Q: The target is the PINc domain of endoribonuclease Nob1 from Pyrococcus abyssi.

Target sequence: LKLVLDSSVFIQGLDIEGYTTPKVVDEVKDRESRILLESLISSGKVKVVEPSKEALRAVKNAALKTGEIEELSEADLEVLALAYELKAEVFSDDYNVQN

Starting minibinder: SLAAAERFARRQAERYKARYGGELKGVDVIPMPSDDGRPQYMVFLRFAFPPDADGYRTTYVVVLLIRETGPDTFDVFSPKVVASKALVPEEERQ

Co-folded model of the target and the binder:
Amino acid sequence: LKLVLDSSVFIQGLDIEGYTTPKVVDEVKDRESRILLESLISSGKVKVVEPSKEALRAVKNAALKTGEIEELSEADLEVLALAYELKAEVFSDDYNVQN
Amino acid sequence: SLAAAERFARRQAERYKARYGGELKGVDVIPMPSDDGRPQYMVFLRFAFPPDADGYRTTYVVVLLIRETGPDTFDVFSPKVVASKALVPEEERQ
């Protein structure tokens, strides 16, 4: 089972094998999260893969048709596009709405 | 089929509403290119809460990639939940 990891994985300090995208890497700014991410990349446990232009276009087009394109960050779009392209599962820590 | 995907999306919406709450504001099912002949769809489920005391509204969108594996049967392989909070439009504030 292939997993695509969004930034929340690294921000939460989770050590999980899988793929991620350049925009996710760019989003991880915290020192400790960055150290974890770079360690996982250097060990080969996490692979940074850019989704194809075709996959990105398909995901962006779908989001545009629904009017949701503005709700999704560039990193979100890359994660979805890579998961679509690889038929991989996104590792999702289901977001809880604060309040 | 698209009809089956829409039925599946509505069932998923009930699960997310039960899990996170909010009011369902929209369900969109978009056919996606498929390289193996099995229909694939991208599903957007949008939920919103009433504005809070400071005038901010929380919304969340559940984005699913689904692939049809049989009659009314789908695999879900990319659940992603994105939330945001924004000041409600001026015309909606009291």

All structures here are computed, so every effect on binding is a prediction, not a measurement.

What does the first step, F49M, do?

A: It brings a predicted gain and becomes the current lead. Neither Phe49 nor Met49, in a binder loop, keeps a stable contact with the target, so the contacts don't explain why.

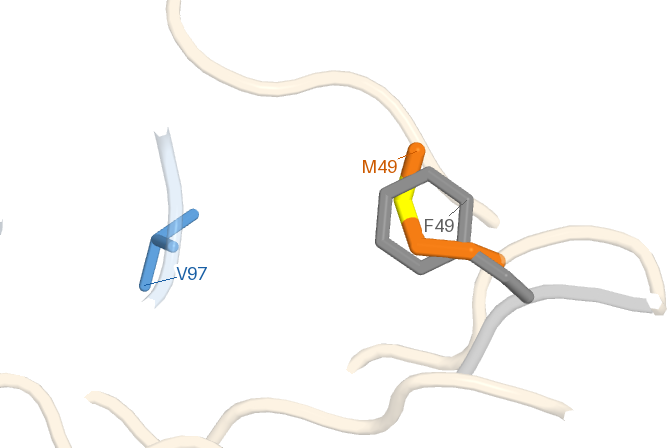
F49M with target Val97, showing the old side chain in gray, the new one in orange and the target in blue. Each close-up shows one of several predicted models, with close polar atoms joined by dashes; the text follows the consensus of the predictions, so the two can differ.

Q: What about L65F?

A: It is predicted to bind slightly worse and is dropped. Leu65, on the binder's third strand, rests against target Ala83 and Tyr84. The bulkier phenylalanine keeps Tyr84 but trades Ala83 for Val59 and Leu80, with no evident benefit.

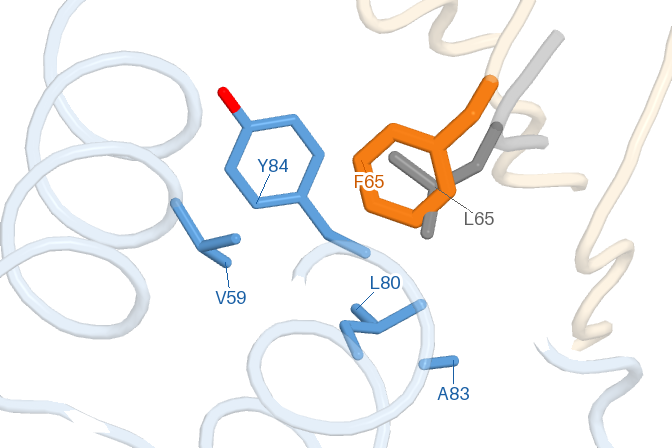
L65F with target Val59, Leu80, Ala83 and Tyr84.

Q: How does V82N fare?

A: It is predicted to weaken binding, so valine stays. On the binder's fourth strand, Val82 touches target Leu72, whereas asparagine hydrogen-bonds to target Asp76 and the Glu71 backbone. Those bonds may not repay the loss of a nonpolar contact.

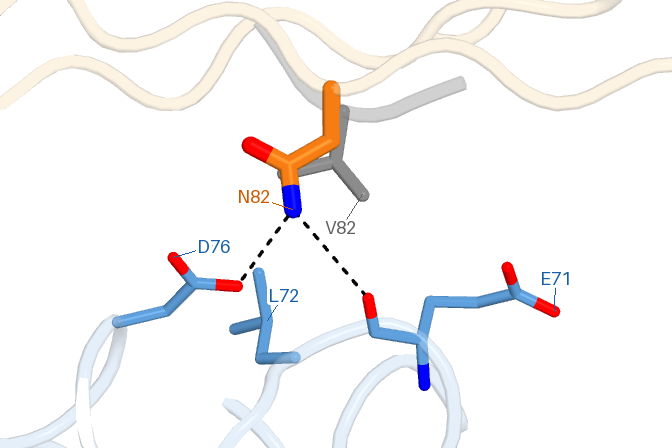
V82N with target Glu71, Leu72 and Asp76.

Q: And P79Q, on the same strand?

A: This is a predicted gain, and it joins F49M in the current lead. Both side chains only graze target Val90, while the hydrogen bond to its backbone passes from binder Phe77 to Ser78. Proline fits strands poorly, so removing it may let this one settle better.

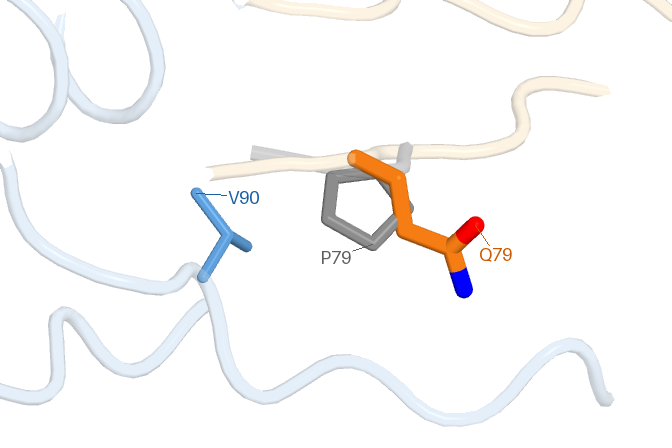
P79Q with target Val90.

Q: What happens with L65F/K80M?

A: The pair is predicted to bind worse and is set aside. Binder Phe65 touches target Leu80 and Tyr84 but loses Ala83. On the binder's fourth strand, Lys80 forms salt bridges with target Asp6 and Asp76; methionine gives up both while adding contact with Val79 and Val90. This step alone cannot separate the two effects.

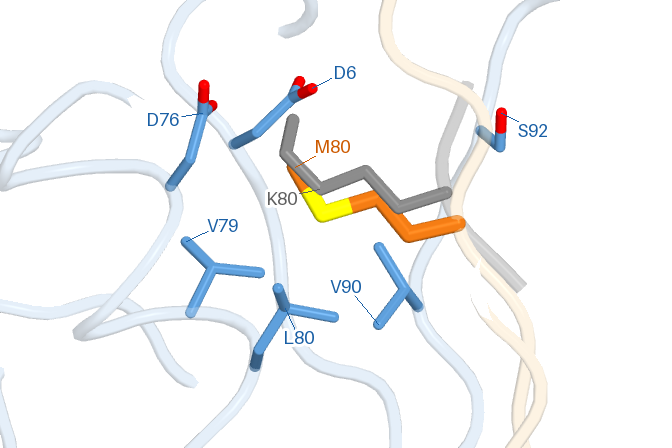
K80M with target Asp6, Asp76, Val79, Leu80 and Val90.

Q: And L65F alone, now that the binder has Gln79?

A: Predicted binding is about the same, and Leu65 stays. The ring again exchanges target Ala83 for Leu80 while keeping Tyr84, suggesting that this hydrophobic patch has room for more bulk but doesn't reward it.

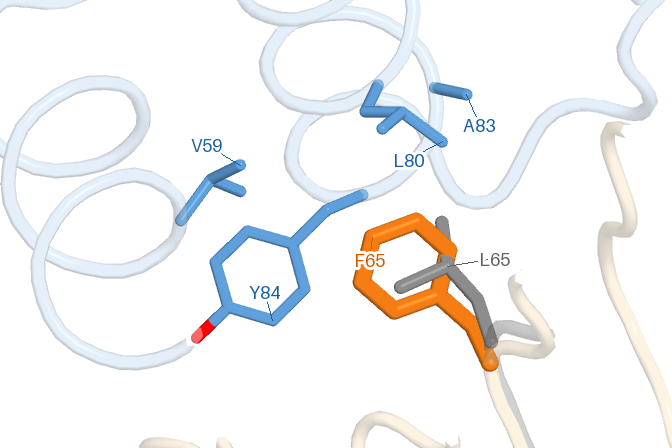
L65F with target Val59, Leu80, Ala83 and Tyr84.

Q: What does K80M do by itself?

A: It gives a predicted loss and is not kept. Methionine lies against target Asp76, Leu80 and Val90, but cannot replace the salt bridges to Asp6 and Asp76. Leaving those acids without a polar partner is the likely cost.

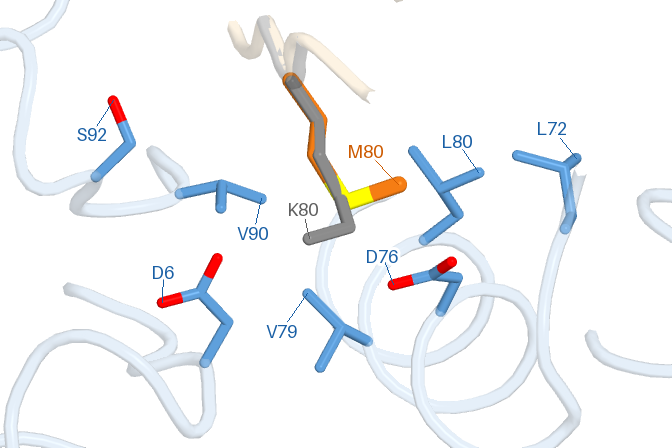
K80M with target Asp6, Asp76, Leu80 and Val90.

Q: How about Y20R/V82L?

A: The design is predicted to bind worse, so the current lead stands. In the binder's first helix, Tyr20 hydrogen-bonds to target Asp94 and touches Val97; arginine offers only a salt bridge to Asp94. Binder Leu82 meets target Leu72, as valine does. Either the lost aromatic surface or the larger leucine could be responsible.

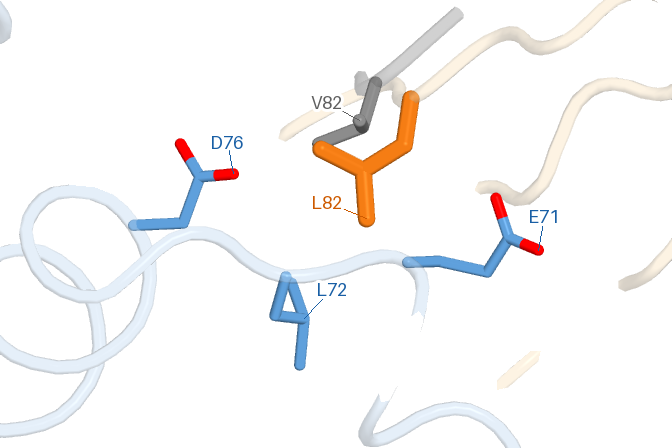
V82L with target Glu71, Leu72 and Asp76.

Q: What comes of P33W/M42Y?

A: A large predicted loss, and both are discarded. In a binder loop, Trp33 keeps proline's backbone hydrogen bond to target Tyr84 but loses Ala58. On the binder's second strand, Met42 fits against target Val59, Ala62 and Leu80; tyrosine keeps Val59, loses Ala62 and hydrogen-bonds to the Leu80 backbone. Big rings may fit this helical surface poorly, though neither replacement is tested alone.

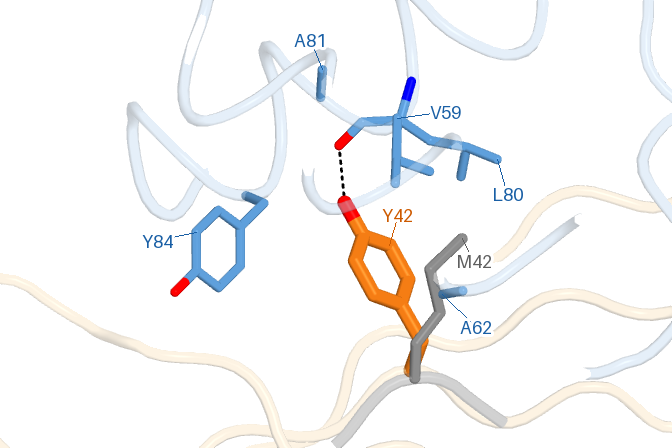
M42Y with target Val59, Ala62 and Leu80.

Q: What about D28Q/F77Y?

A: Together they are predicted to strengthen binding, and both enter the current lead. On the binder's first strand, Gln28 keeps aspartate's contact with target Thr66 and adds a hydrogen bond to its backbone. Tyr77, on the binder's fourth strand, lies against target Lys87 as phenylalanine does. The new bond, or less negative charge near target Glu68, may help, but the credit belongs to the pair.

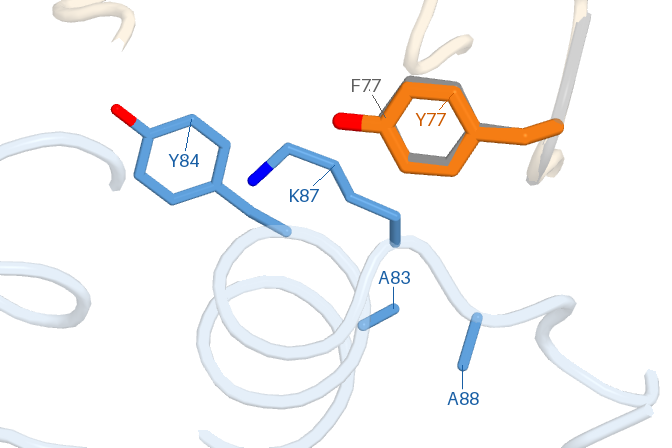
F77Y with target Ala83, Tyr84, Lys87 and Ala88.

Q: How does K80Y turn out?

A: Predicted binding hardly changes, and lysine stays. Tyrosine forfeits the salt bridges but hydrogen-bonds to target Asp76 and spreads over Asp6, Val79, Leu80 and Val90. A polar tip with broader packing seems able to make up for the charge.

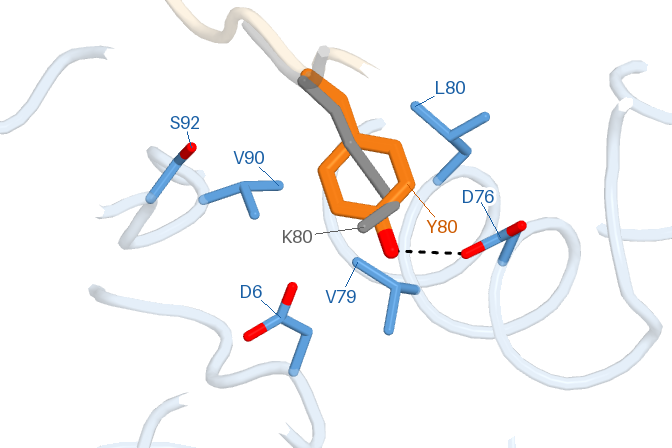
K80Y with target Asp6, Asp76, Val79, Leu80 and Val90.

Q: And Y20Q?

A: It is predicted to bind about as well, and the current lead keeps Tyr20. Glutamine still touches target Val97 but loses Asp94 and Gln98, while binder Arg19 shifts from target Asp94 to Asn99. This helix appears to have alternative ways of meeting the target.

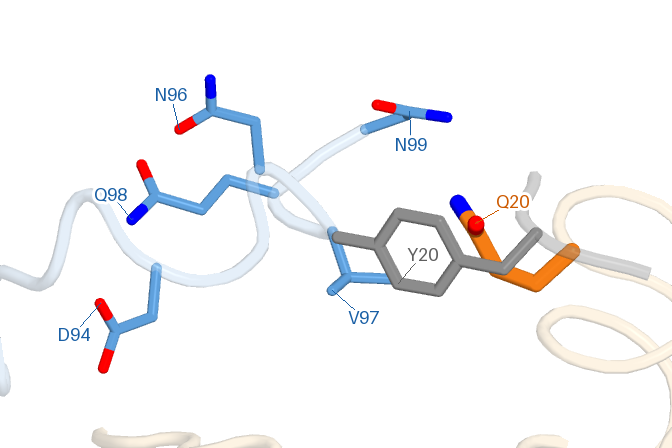
Y20Q with target Asp94, Val97, Gln98 and Asn99.

Q: What does K80M do with binder Gln28 and Tyr77 in place?

A: Again it is predicted to weaken binding and is left out. Methionine touches target Asp76, Val79 and Leu80, but unlike lysine or tyrosine it donates no hydrogen bond to Asp76, which may be the difference.

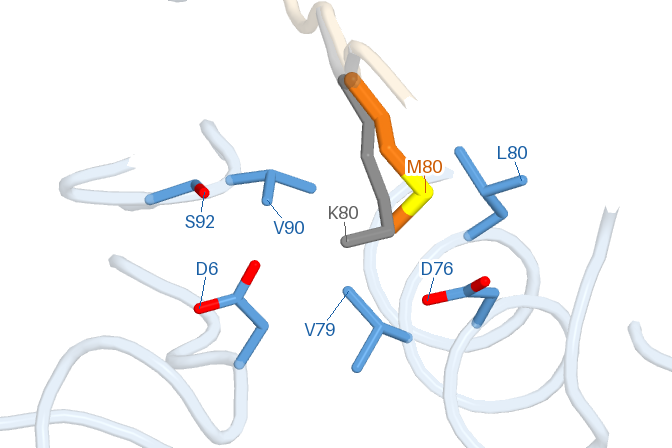
K80M with target Asp6, Asp76, Val79 and Leu80.

Q: What is the effect of Q28E/Y77R?

A: The pair is predicted to bind far worse and is dropped. Binder Glu28 still touches target Thr66 but cannot donate the hydrogen bond to its backbone. Binder Arg77 stays against target Lys87, putting a positive charge beside another. Both changes could plausibly hurt, and their shares are unknown.

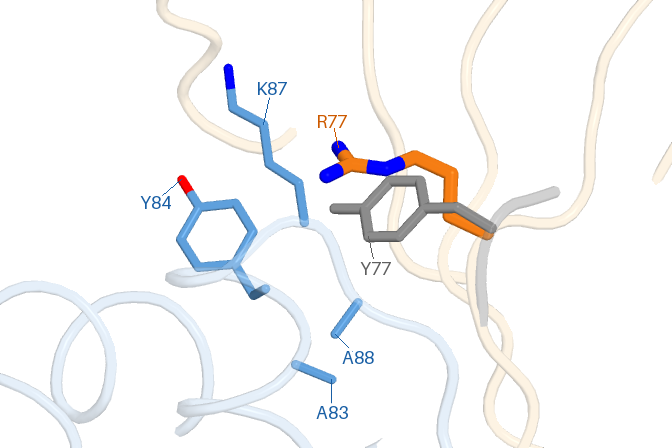
Y77R with target Ala83, Tyr84, Lys87 and Ala88.

Q: How does M32H fare?

A: It causes a large predicted loss, so methionine remains. From its binder loop, Met32 nestles against target Ala58, Val59 and Tyr84. Histidine loses Val59, and its rigid, polar ring probably suits this hydrophobic patch less than a flexible, nonpolar chain does.

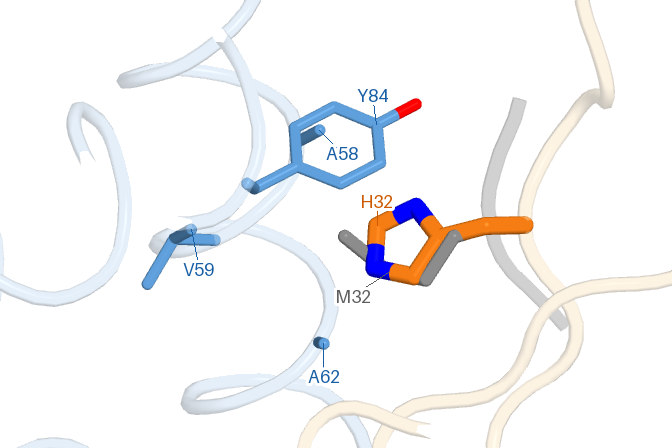
M32H with target Ala58, Val59, Ala62 and Tyr84.

Q: What about K80N?

A: This replacement is predicted to weaken binding greatly and is not adopted. Asparagine loses lysine's salt bridges and only skims target Asp6, Asp76 and Leu80. Though polar, it seems too short either to bond or to pack here.

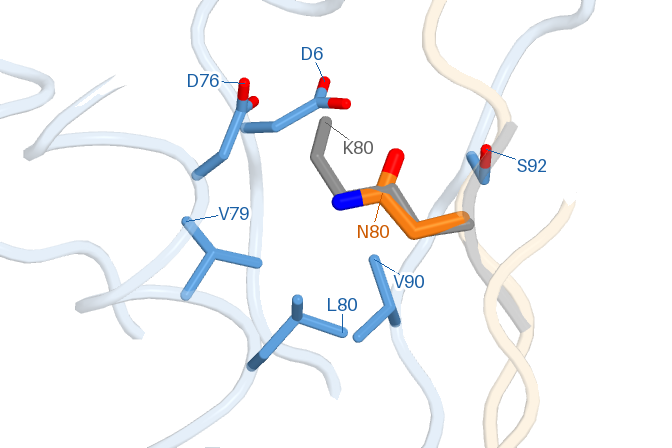
K80N with target Asp6, Asp76, Val79, Leu80 and Ser92.

Q: And V63I?

A: Predicted binding is essentially unchanged, and valine stays. On the binder's third strand, Val63 touches target Leu80. Isoleucine also reaches target Leu72, without apparent advantage.

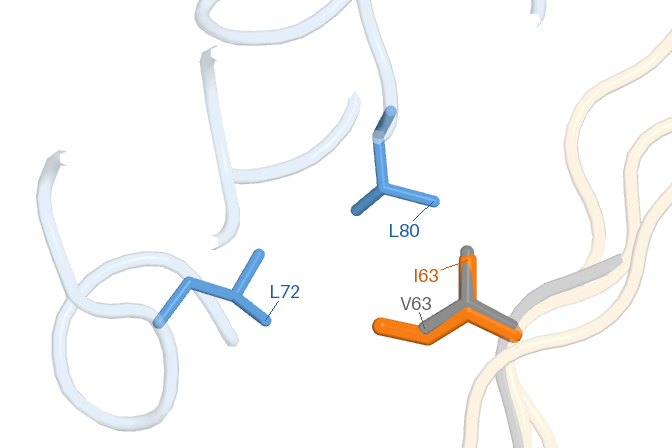
V63I with target Leu72 and Leu80.

Q: Which design is best overall?

A: The one carrying D28Q/F49M/F77Y/P79Q. It is predicted to bind far better than the start, and its interface is modelled with confidence.

Final sequence: SLAAAERFARRQAERYKARYGGELKGVQVIPMPSDDGRPQYMVFLRFAMPPDADGYRTTYVVVLLIRETGPDTFDVYSQKVVASKALVPEEERQ

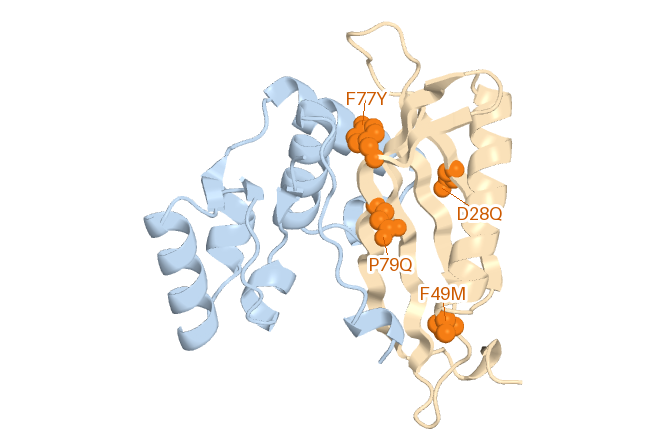
The final complex, with the target in pale blue, the binder in pale orange and side chains that differ from the start as orange spheres.

Q: What does this target want from a binder?

A: The predictions favor a nonpolar face against the target's helices, with binder Met32, Met42, Val63 and Leu65 covering target Ala58, Val59, Ala62, Leu80, Ala83 and Tyr84, and binder Val82 meeting target Leu72. Binder Ile30 and Phe44 extend that face, and Arg46 pairs with target Glu68 and Glu71, though no step varies them.

At binder position 80, they favor a long side chain whose polar tip reaches target Asp76: lysine, or about equally tyrosine. They also favor the binder's Gln28 and Tyr77 together, beside target Thr66 and Lys87, and its Gln79 and Met49 despite little direct contact. Binder position 20 accepts tyrosine or glutamine.

On the binder, the predictions argue against methionine and especially asparagine at 80, histidine at 32 and asparagine at 82, as well as the pairs P33W/M42Y, Q28E/Y77R and Y20R/V82L. Extra bulk at 63 or 65 brings no predicted gain.